# Shaping a minibinder against a bifunctional DNA primase/polymerase

Our starting design is an 89-residue helical minibinder, and its target is the N-terminal region of a bifunctional DNA primase/polymerase from Pseudonocardiaceae.

Target sequence: MATPTITAAQGGNGPHQEQPLSGLTATAAHYAGWEWLVLRADDRLLLTTNERVSAVELPAAIGAEVQHYLTVRMLAGPVVALPGVPRRWLLLTESADESAPVNLVRLRARGALTHRCGTLVPLPPSRLESGVVTWQVPPSLDGPSLPPFTAVVAAVRAVTETVGLA

Starting binder sequence: NEYLEEFNSEFLDSFKGNIAVLQKILKSMMKEAKEEAKSGKNKKKAKKKIKKIKKLMKKLKKVQKKLGKLSDKTVQKKLLKIIKKISKV

The two are predicted to dock like this:
């Protein structure tokens, strides 16, 4: 049981808390086993959104309502919790449909930012300046089961369109 | 309309940030490959890595110079292709 000791000193240029490289490397290999395209940058594991995976970023409160809506419909997928104030969630989805840019604008107006093909989003256990990235809802052990992007769009609309919620 | 214009500007800023991160990754990979070449155990493999990394740095710089001129879709495709190649080095 040997832990590579060279990893503890090489990642930092200042008084930052360093993550062990063996943990990041093993986690990255786990993600790569799901065919996720993940790059490592310092203390971060960065998912590349692409033709298979997109992410919808929401305030945590709205994200929680959206996730509940999806869960009762058996469509819920993994959720990343981003640190900071206010807390934000990344709902991982199948690829976003780029043929309807007005839907992305409508999502943005409702507080949802869509990370389409070619962006980098952090995965656990990335360390950001604001704190550690964690799984709010982890992928299953059998692999990530991602909702269709259109299911997430519908859920955001349903959660945010209700007049009676005021 | 105003929402579409704001949306496009936000993605352009995101591409700049993503390119900067990719440049940092490539610089770190280059440093490691040069140290590998110096150690002598796998010099031939390390020199091949150095050549691949240099080519990717040039491709990424080309995309960076053309931000604002290329469509968002073209930038997305070029960056994804570069990222896939980085992952294979």
């Amino acid at each position: 049981m040997a832990t590579p000791t060279i990893t503890a000193a090489q990642g930092g240029n200042g008084p930052h808390q360093e993550q062990p490289l063996s943990g990041l490397t093993a986690t990255a290999a786990h993600y790569a086993g799901w065919e996720w395209l993940v790059l490592r940058a310092d203390d971060r594991l960065l998912l590349t959104t692409n033709e298979r995976v997109s992410a919808v970023e929401l305030p945590a409160a709205i994200g929680a309502e959206v996730q509940h809506y999806l869960t009762v419909r058996m469509l819920a997928g993994p959720v990343v919790a981003l640190p900071g104030v206010p807390r934000r969630w990344l709902l991982l989805t199948e690829s976003a449909d780029e043929s309807a840019p007005v839907n992305l604008v409508r999502l943005r107006a409702r507080g949802a930012l869509t990370h389409r093909c070619g962006t980098l989003v952090p995965l656990p256990p990335s360390r950001l300046e604001s704190g550690v990235v964690t799984w709010q809802v982890p992928p299953s052990l059998d692999g990530p089961s991602l909702p269709p992007f259109t299911a997430v769009v519908a859920a955001v609309r349903a959660v945010t369109e209700t007049v009676g919620l005021a | 309309n105003e929402y579409l214009e704001e949306f496009n500007s936000e993605f352009l800023d995101s591409f700049k940030g993503n390119i900067a991160v990719l440049q940092k990754i490539l610089k770190s990979m280059m440093k490691e490959a040069k140290e590998e070449a110096k150690s002598g155990k796998n010099k031939k493999k390390a020199k091949k890595k150095i050549k691949k990394i240099k080519k990717l740095m040039k491709k990424l710089k080309k995309v960076q110079k053309k931000l604002g001129k290329l469509s968002d879709k073209t930038v997305q495709k070029k960056l994804l292709k570069i990222i896939k190649k980085i992952s294979k080095v």

Every structure and effect here is computed rather than measured, with outcomes drawn from comparing predicted interfaces.

The binder meets the target with its first and third helices. Near the start of helix 1, Tyr3, Leu4 and Phe7 rest on a target helix at Leu104 and Val105, Glu10 forms a salt bridge with the target's Arg108, and Phe11 lies against its Arg116. Further along, Asn18, Val21, Leu22 and Ile25 cover a strand surface made of the target's Thr119, Leu120, Leu39 and Ala41.

From helix 3, Gln76 hydrogen bonds to the backbone of the target's Cys117, with the binder's Leu80 packed alongside. Ile83 sits on the target's Leu37, Leu39 and Thr48, and Lys84 pairs with the target's Glu51.

Each mutant makes one replacement in the template, meaning the best design so far.

## Mutant 1: K24H

With K24H, predicted binding improves. The binder's Lys24, in helix 1, has no lasting contact with the target, whereas histidine rests against the target's Asp42 and hydrogen bonds to it. A shorter, less flexible side chain may hold a polar group in place more easily beside this loop. His24 joins the template.

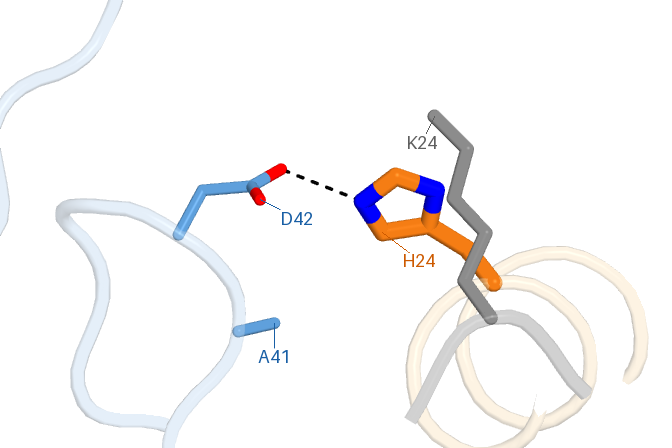
K24H beside the target's Ala41 and Asp42, with the old side chain in gray, the new one in orange and target residues in blue. Each close-up shows one of several predicted models, with close polar atoms joined by dashes; a bond that most other predictions lack is treated as absent in the text.

## Mutant 2: L22G

Against the template, the L22G mutant loses heavily on predicted affinity. Leu22 in helix 1 packs against the target's Leu120, and glycine has no side chain to do so. The binder shifts its pose, and a new hydrogen bond from its Asn18 to the backbone of the target's Gly118 does not make up the difference. Glycine probably costs both hydrophobic contact and helix stability. Leu22 stays.

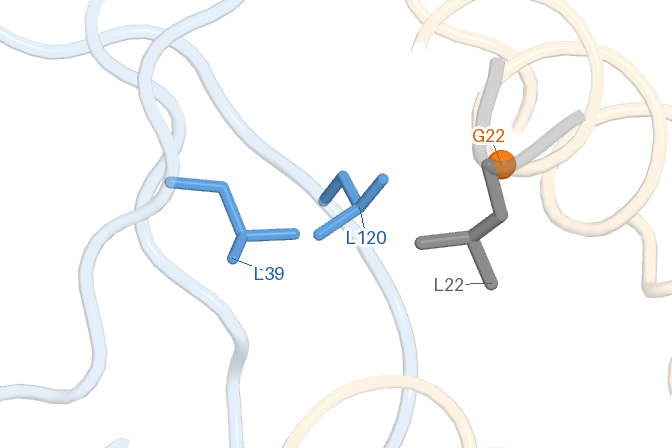
L22G, shown with the target's Leu39 and Leu120.

## Mutant 3: E10D

With E10D, the binder is expected to bind about as tightly as before. Aspartate is one carbon shorter than glutamate, yet this helix 1 residue still lies against the target's Arg108 and keeps the salt bridge. The long, flexible arginine can presumably reach either acid. The template keeps Glu10.

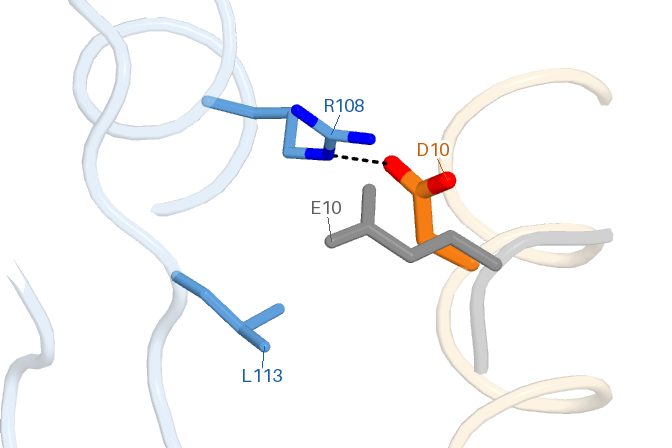
E10D near the target's Arg108 and Leu113.

## Mutant 4: F7Y

If you make F7Y in this binder, predicted binding goes up. Both rings pack from helix 1 onto the target's Leu104 and Val105, and the added hydroxyl has no evident hydrogen bond partner on the target, so the contacts leave the gain unexplained. Tyr7 is carried forward.

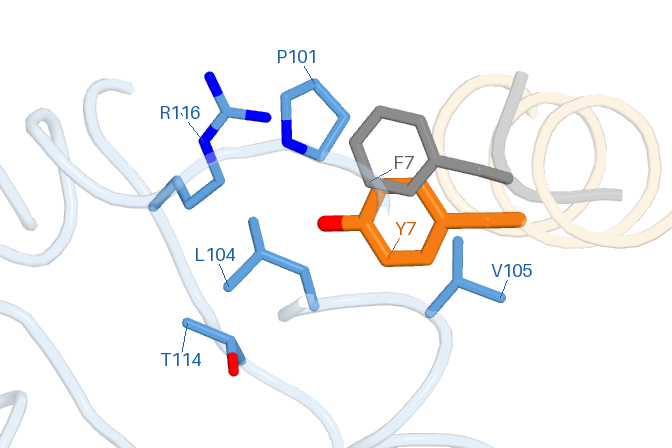
F7Y among the target's Pro101, Leu104, Val105, Thr114 and Arg116.

## Mutant 5: Y3L

Set beside the template, Y3L is judged roughly equivalent in modelled binding. The binder's Tyr3 lies against the target's Val105, which the smaller leucine only grazes. This contact at the tip of helix 1 seems to contribute little. Tyr3 remains.

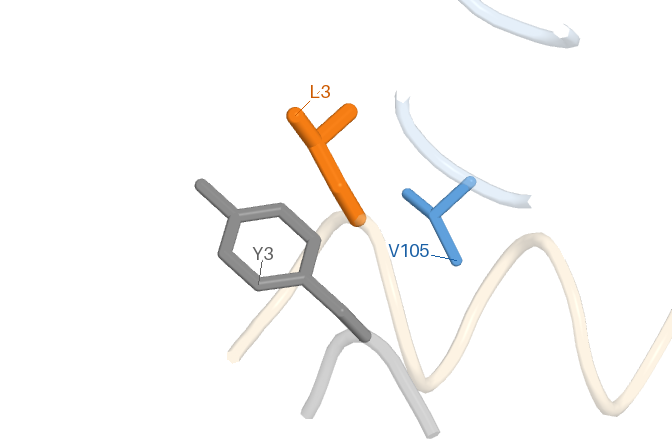
Y3L next to the target's Val105.

## Mutant 6: K84Q

In the K84Q mutant, the binder's predicted hold on the target is essentially unchanged. Lys84 in helix 3 forms a salt bridge with the target's Glu51, while neutral glutamine gives that up and merely brushes the target's Leu37. Salt bridges open to water often add little, which may be the case here. The template retains Lys84.

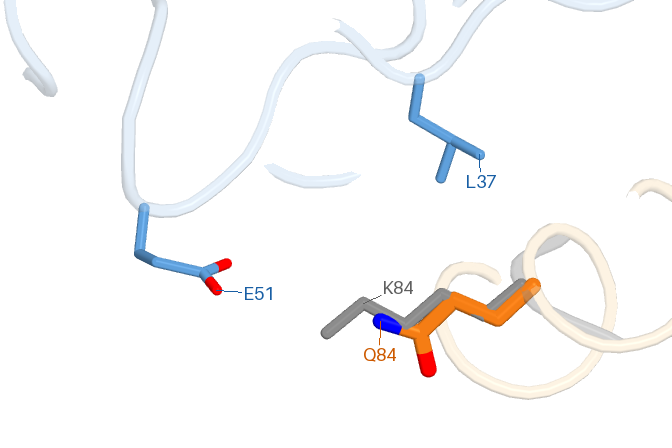
K84Q with the target's Leu37 and Glu51.

## Mutant 7: I25H

When it comes to I25H, computed binding suffers badly. The binder's Ile25 covers the target's Leu39 and Ala41, but histidine keeps only Ala41. Next door in helix 1, His24 also stops packing against the target's Asp42. A flat, polar ring is probably a poor match for this greasy patch, and it appears to unsettle its neighbor too. Ile25 is kept.

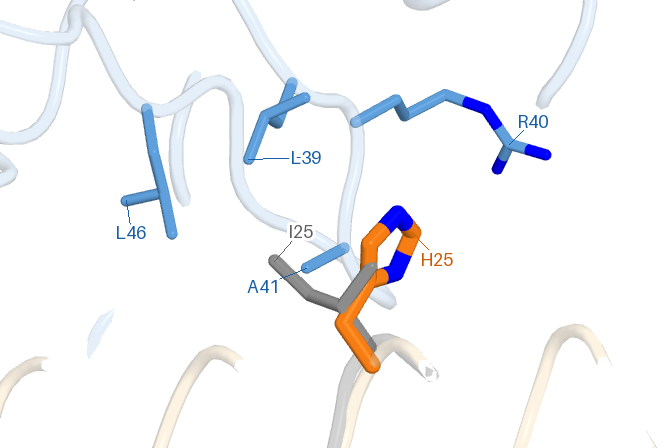
I25H against the target's Leu39, Arg40, Ala41 and Leu46.

## Mutant 8: S14E

Compared with the template, S14E wins on predicted affinity by a wide margin. Ser14, midway along the binding face of helix 1, hardly reaches the target's Thr119. Glutamate packs against that threonine and hydrogen bonds to the target's His115, while the binder's Asn18 settles onto the target's Leu120. The longer side chain seems to span a gap and bring a hydrogen bond acceptor to the histidine. Glu14 enters the template.

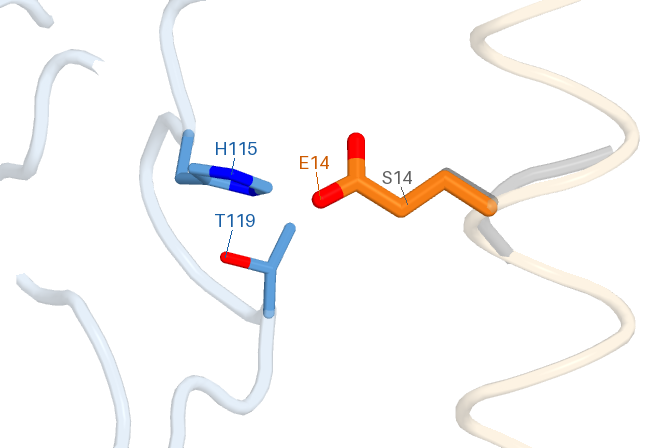
S14E beside the target's His115 and Thr119.

## Mutant 9: I86A

With I86A, the binder is expected to bind much less tightly. Locally little changes, since both isoleucine and alanine, late in helix 3, only skim the target's Leu39.

The larger changes are in helix 1. The binder's Glu14 loses the target's His115 and Thr119, and Tyr7 trades the target's Leu104 for Pro101. Tyr3 and Ile25 pick up the target's Val102 and Leu46, respectively, but the net result is still a loss. One possibility is that Ile86 supports the binder's own helix packing, and so positions residues far from it. It stays in the template.

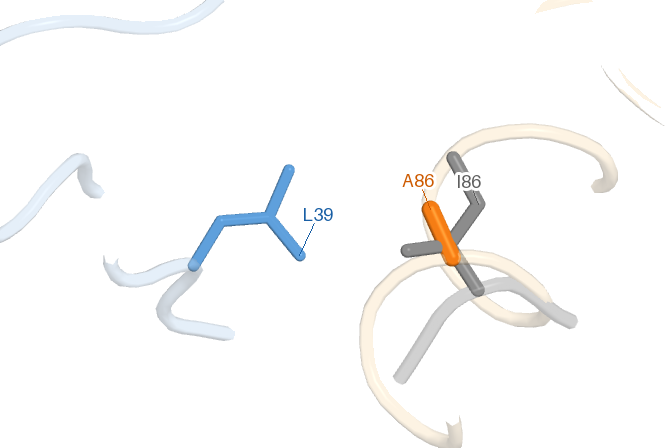
I86A near the target's Leu39.

## Mutant 10: E14Y

Make E14Y, and predicted binding goes down. Like glutamate, tyrosine at binder position 14 hydrogen bonds to the target's His115 and packs on Thr119. It also adds a hydrogen bond to Thr119 and packing against the target's Ile6 and His115. However, the binder's Asn18 comes away from the target's Leu120.

A richer set of contacts at one position need not make a better interface. The bulky ring may disturb how the helix sits, or the negative charge may be missed. Glu14 is retained.

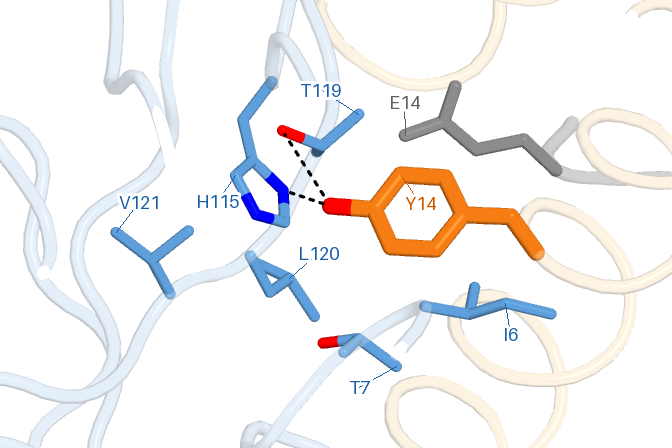
E14Y surrounded by the target's Ile6, Thr7, His115, Thr119, Leu120 and Val121.

## Mutant 11: Y7L

Weighed against the template, Y7L is judged better in modelled binding. Leucine keeps tyrosine's contacts with the target's Leu104 and Val105 and adds Arg108. Elsewhere, the binder's Phe11 gains the target's Leu104, and Asp72 in helix 3 comes to rest against the target's Arg116.

An aromatic ring is evidently not required here. The branched side chain may nest better against the target helix, although that does not explain why tyrosine outdoes phenylalanine. Leu7 goes into the template.

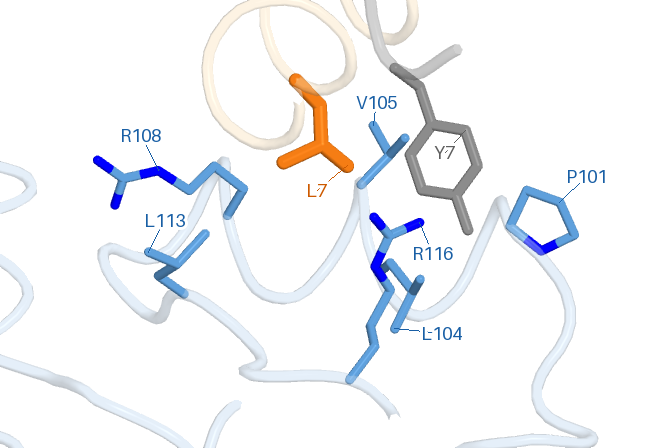
Y7L with the target's Pro101, Leu104, Val105, Arg108, Leu113 and Arg116.

## Mutant 12: L79M

In the L79M mutant, the computed grip on the target is about the same. Methionine reaches from helix 3 to pack against the target's Gly118, which Leu79 only grazes. Meanwhile, the binder's Asp72 and Gln76 stop packing on the target's Arg116, and Gln76 loses its hydrogen bond to the Cys117 backbone. The gain and the losses may cancel. Leu79 stays.

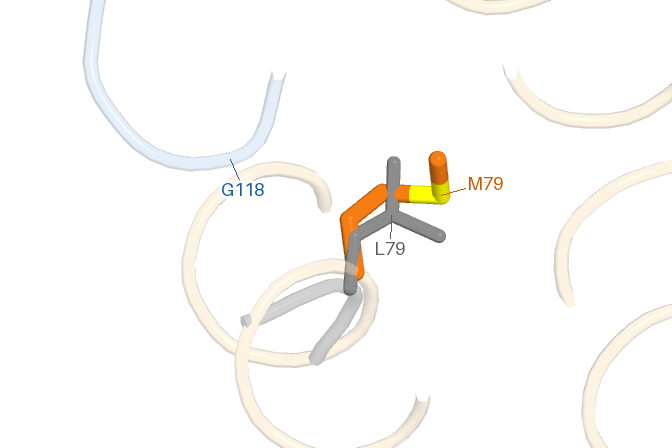
L79M next to the target's Gly118.

## Mutant 13: F15L

As for F15L, predicted binding is largely unaffected. Phe15 in helix 1 lightly touches the target's Arg116, and leucine makes similarly faint contact with the target's Gly118 and Thr119.

Other contacts reshuffle. The binder's Tyr3 gains the target's Val105, and Leu80 gains Cys117 and Gly118. In exchange, Phe11 leaves the target's Leu104, and Asp72 and Gln76 no longer pack on Arg116. Position 15 appears to accept either hydrophobic side chain, and the template keeps Phe15.

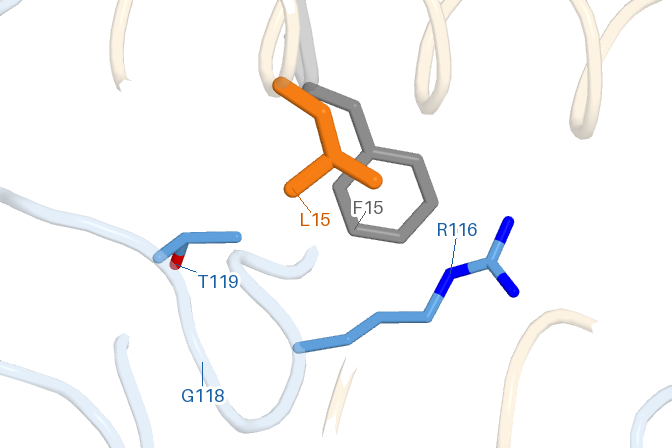
F15L near the target's Arg116, Gly118 and Thr119.

## Mutant 14: F11V

Against the template, F11V falls far behind on predicted affinity. The binder's Phe11 spans the target's Leu104 and Arg116, whereas valine loses the leucine and scarcely reaches the arginine. In helix 3, Asp72 stops packing on that same arginine, and Gln76 loses its hydrogen bond to the target's Cys117 backbone.

Mutant 12 gives up those helix 3 contacts with no clear penalty, which points to the missing ring as the main cost. Valine is probably too short to fill the space, and it is also less at home in a helix. Phe11 remains.

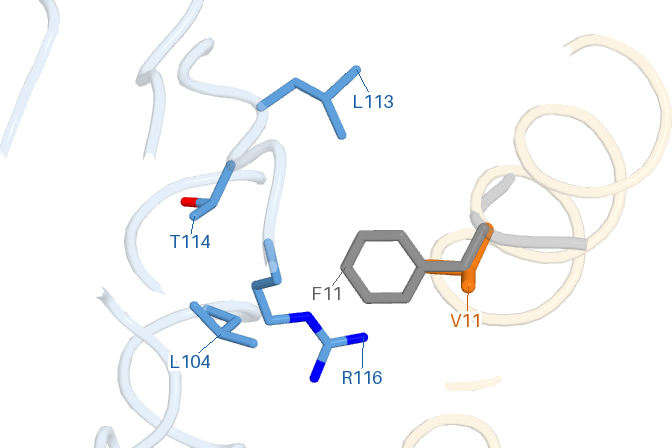
F11V among the target's Leu104, Leu113, Thr114 and Arg116.

## Mutant 15: E6D

With E6D, the binder is expected to bind just about as tightly. Neither acid makes a persistent contact with the target from this spot in helix 1, and the charge is conserved, so the interface has little to respond to. The template keeps Glu6.

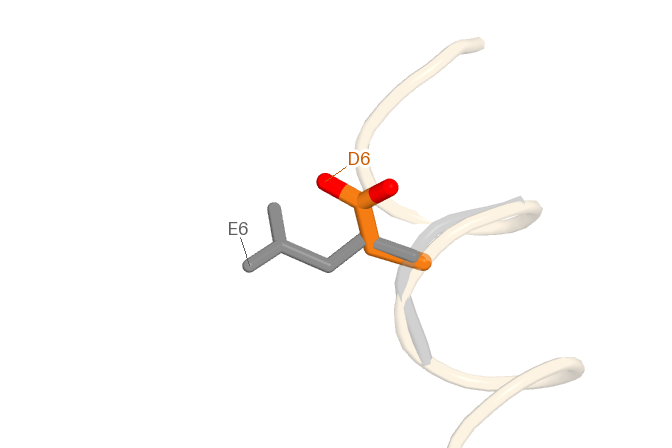
E6D, with no target residue close enough to be drawn.

## Mutant 16: V89L

If you make V89L, predicted binding more or less stays put. This is the binder's last residue, in the tail beyond helix 3, and neither valine nor leucine engages the target consistently. The extra hydrophobic bulk presumably has no target surface to cover. Val89 is kept.

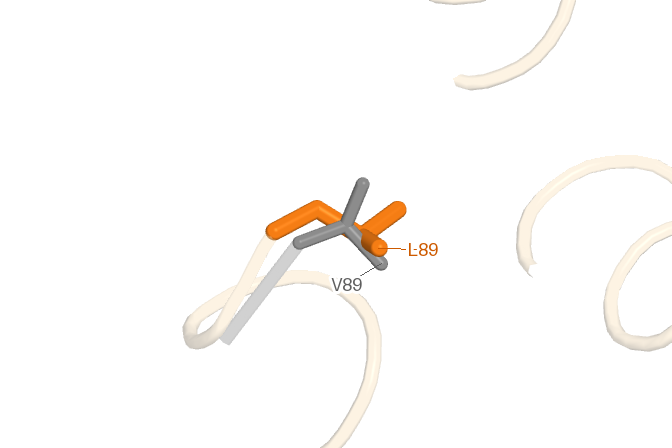
V89L, with no target residue near enough to appear.

## Mutant 17: E14K

Measured against the template in the model, E14K is judged far worse at binding. Lysine lies along the target's Leu113, His115 and Thr119, but lacks glutamate's hydrogen bond to His115. The binder's Asn18 loses the target's Leu120, and Asp72 stops packing on Arg116. New contacts from the binder's Tyr3 to the target's Val105, and from Leu80 to Cys117, do not compensate.

Lysine cannot accept a hydrogen bond, and its positive charge may be unwelcome on a face bearing the target's Arg108 and Arg116. With serine apparently too short and tyrosine bulky and neutral, glutamate seems to offer the best mix of reach and chemistry among the four. Glu14 stays.

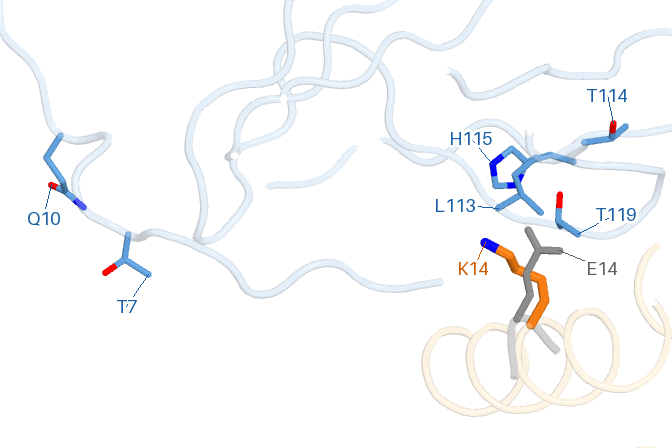
E14K with the target's Thr7, Gln10, Leu113, Thr114, His115 and Thr119.

## The final design

The best design overall is mutant 11, which carries K24H, S14E and F7L, the last reached by way of tyrosine. All three replacements lie in helix 1. It is predicted to bind far better than the starting design, and its interface is modelled with confidence.

Final binder sequence: NEYLEELNSEFLDEFKGNIAVLQHILKSMMKEAKEEAKSGKNKKKAKKKIKKIKKLMKKLKKVQKKLGKLSDKTVQKKLLKIIKKISKV

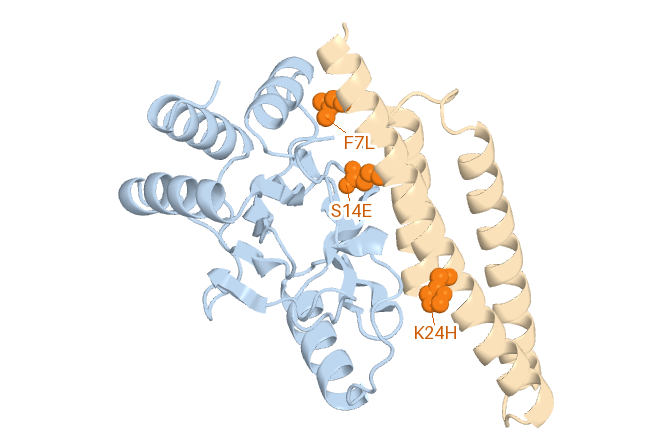
The final complex, with the target in pale blue, the binder in pale orange and the side chains that differ from the start as orange spheres.

## What this target wants from a binder

The predictions favor a helix that lays hydrophobic side chains on two patches of the target. At one end, binder position 7 does best with leucine against the target's Leu104, Val105 and Arg108, and position 11 favors a large ring spanning Leu104 and Arg116. At the other, the binder's Leu22 and Ile25 cover the target's Leu120, Leu39 and Ala41.

Well-placed polar groups complete the fit. The predictions favor glutamate at binder position 14, facing the target's His115, and histidine at 24, facing Asp42. Either acid at position 10 pairs with the target's Arg108.

In helix 3, Ile86 is worth keeping despite its faint contact with the target. The final model also has Asp72 paired with the target's Arg116, Gln76 bonded to the Cys117 backbone and Ile83 on Leu37, Leu39 and Thr48, though none of these three binder residues is tested directly. Binder positions 3, 6, 15, 79, 84 and 89 each tolerate the one replacement tried.

The predictions argue against shrinking the hydrophobic side chains at binder positions 11, 22 and 86, putting a polar ring at 25, or swapping the glutamate at 14 for tyrosine or, above all, lysine.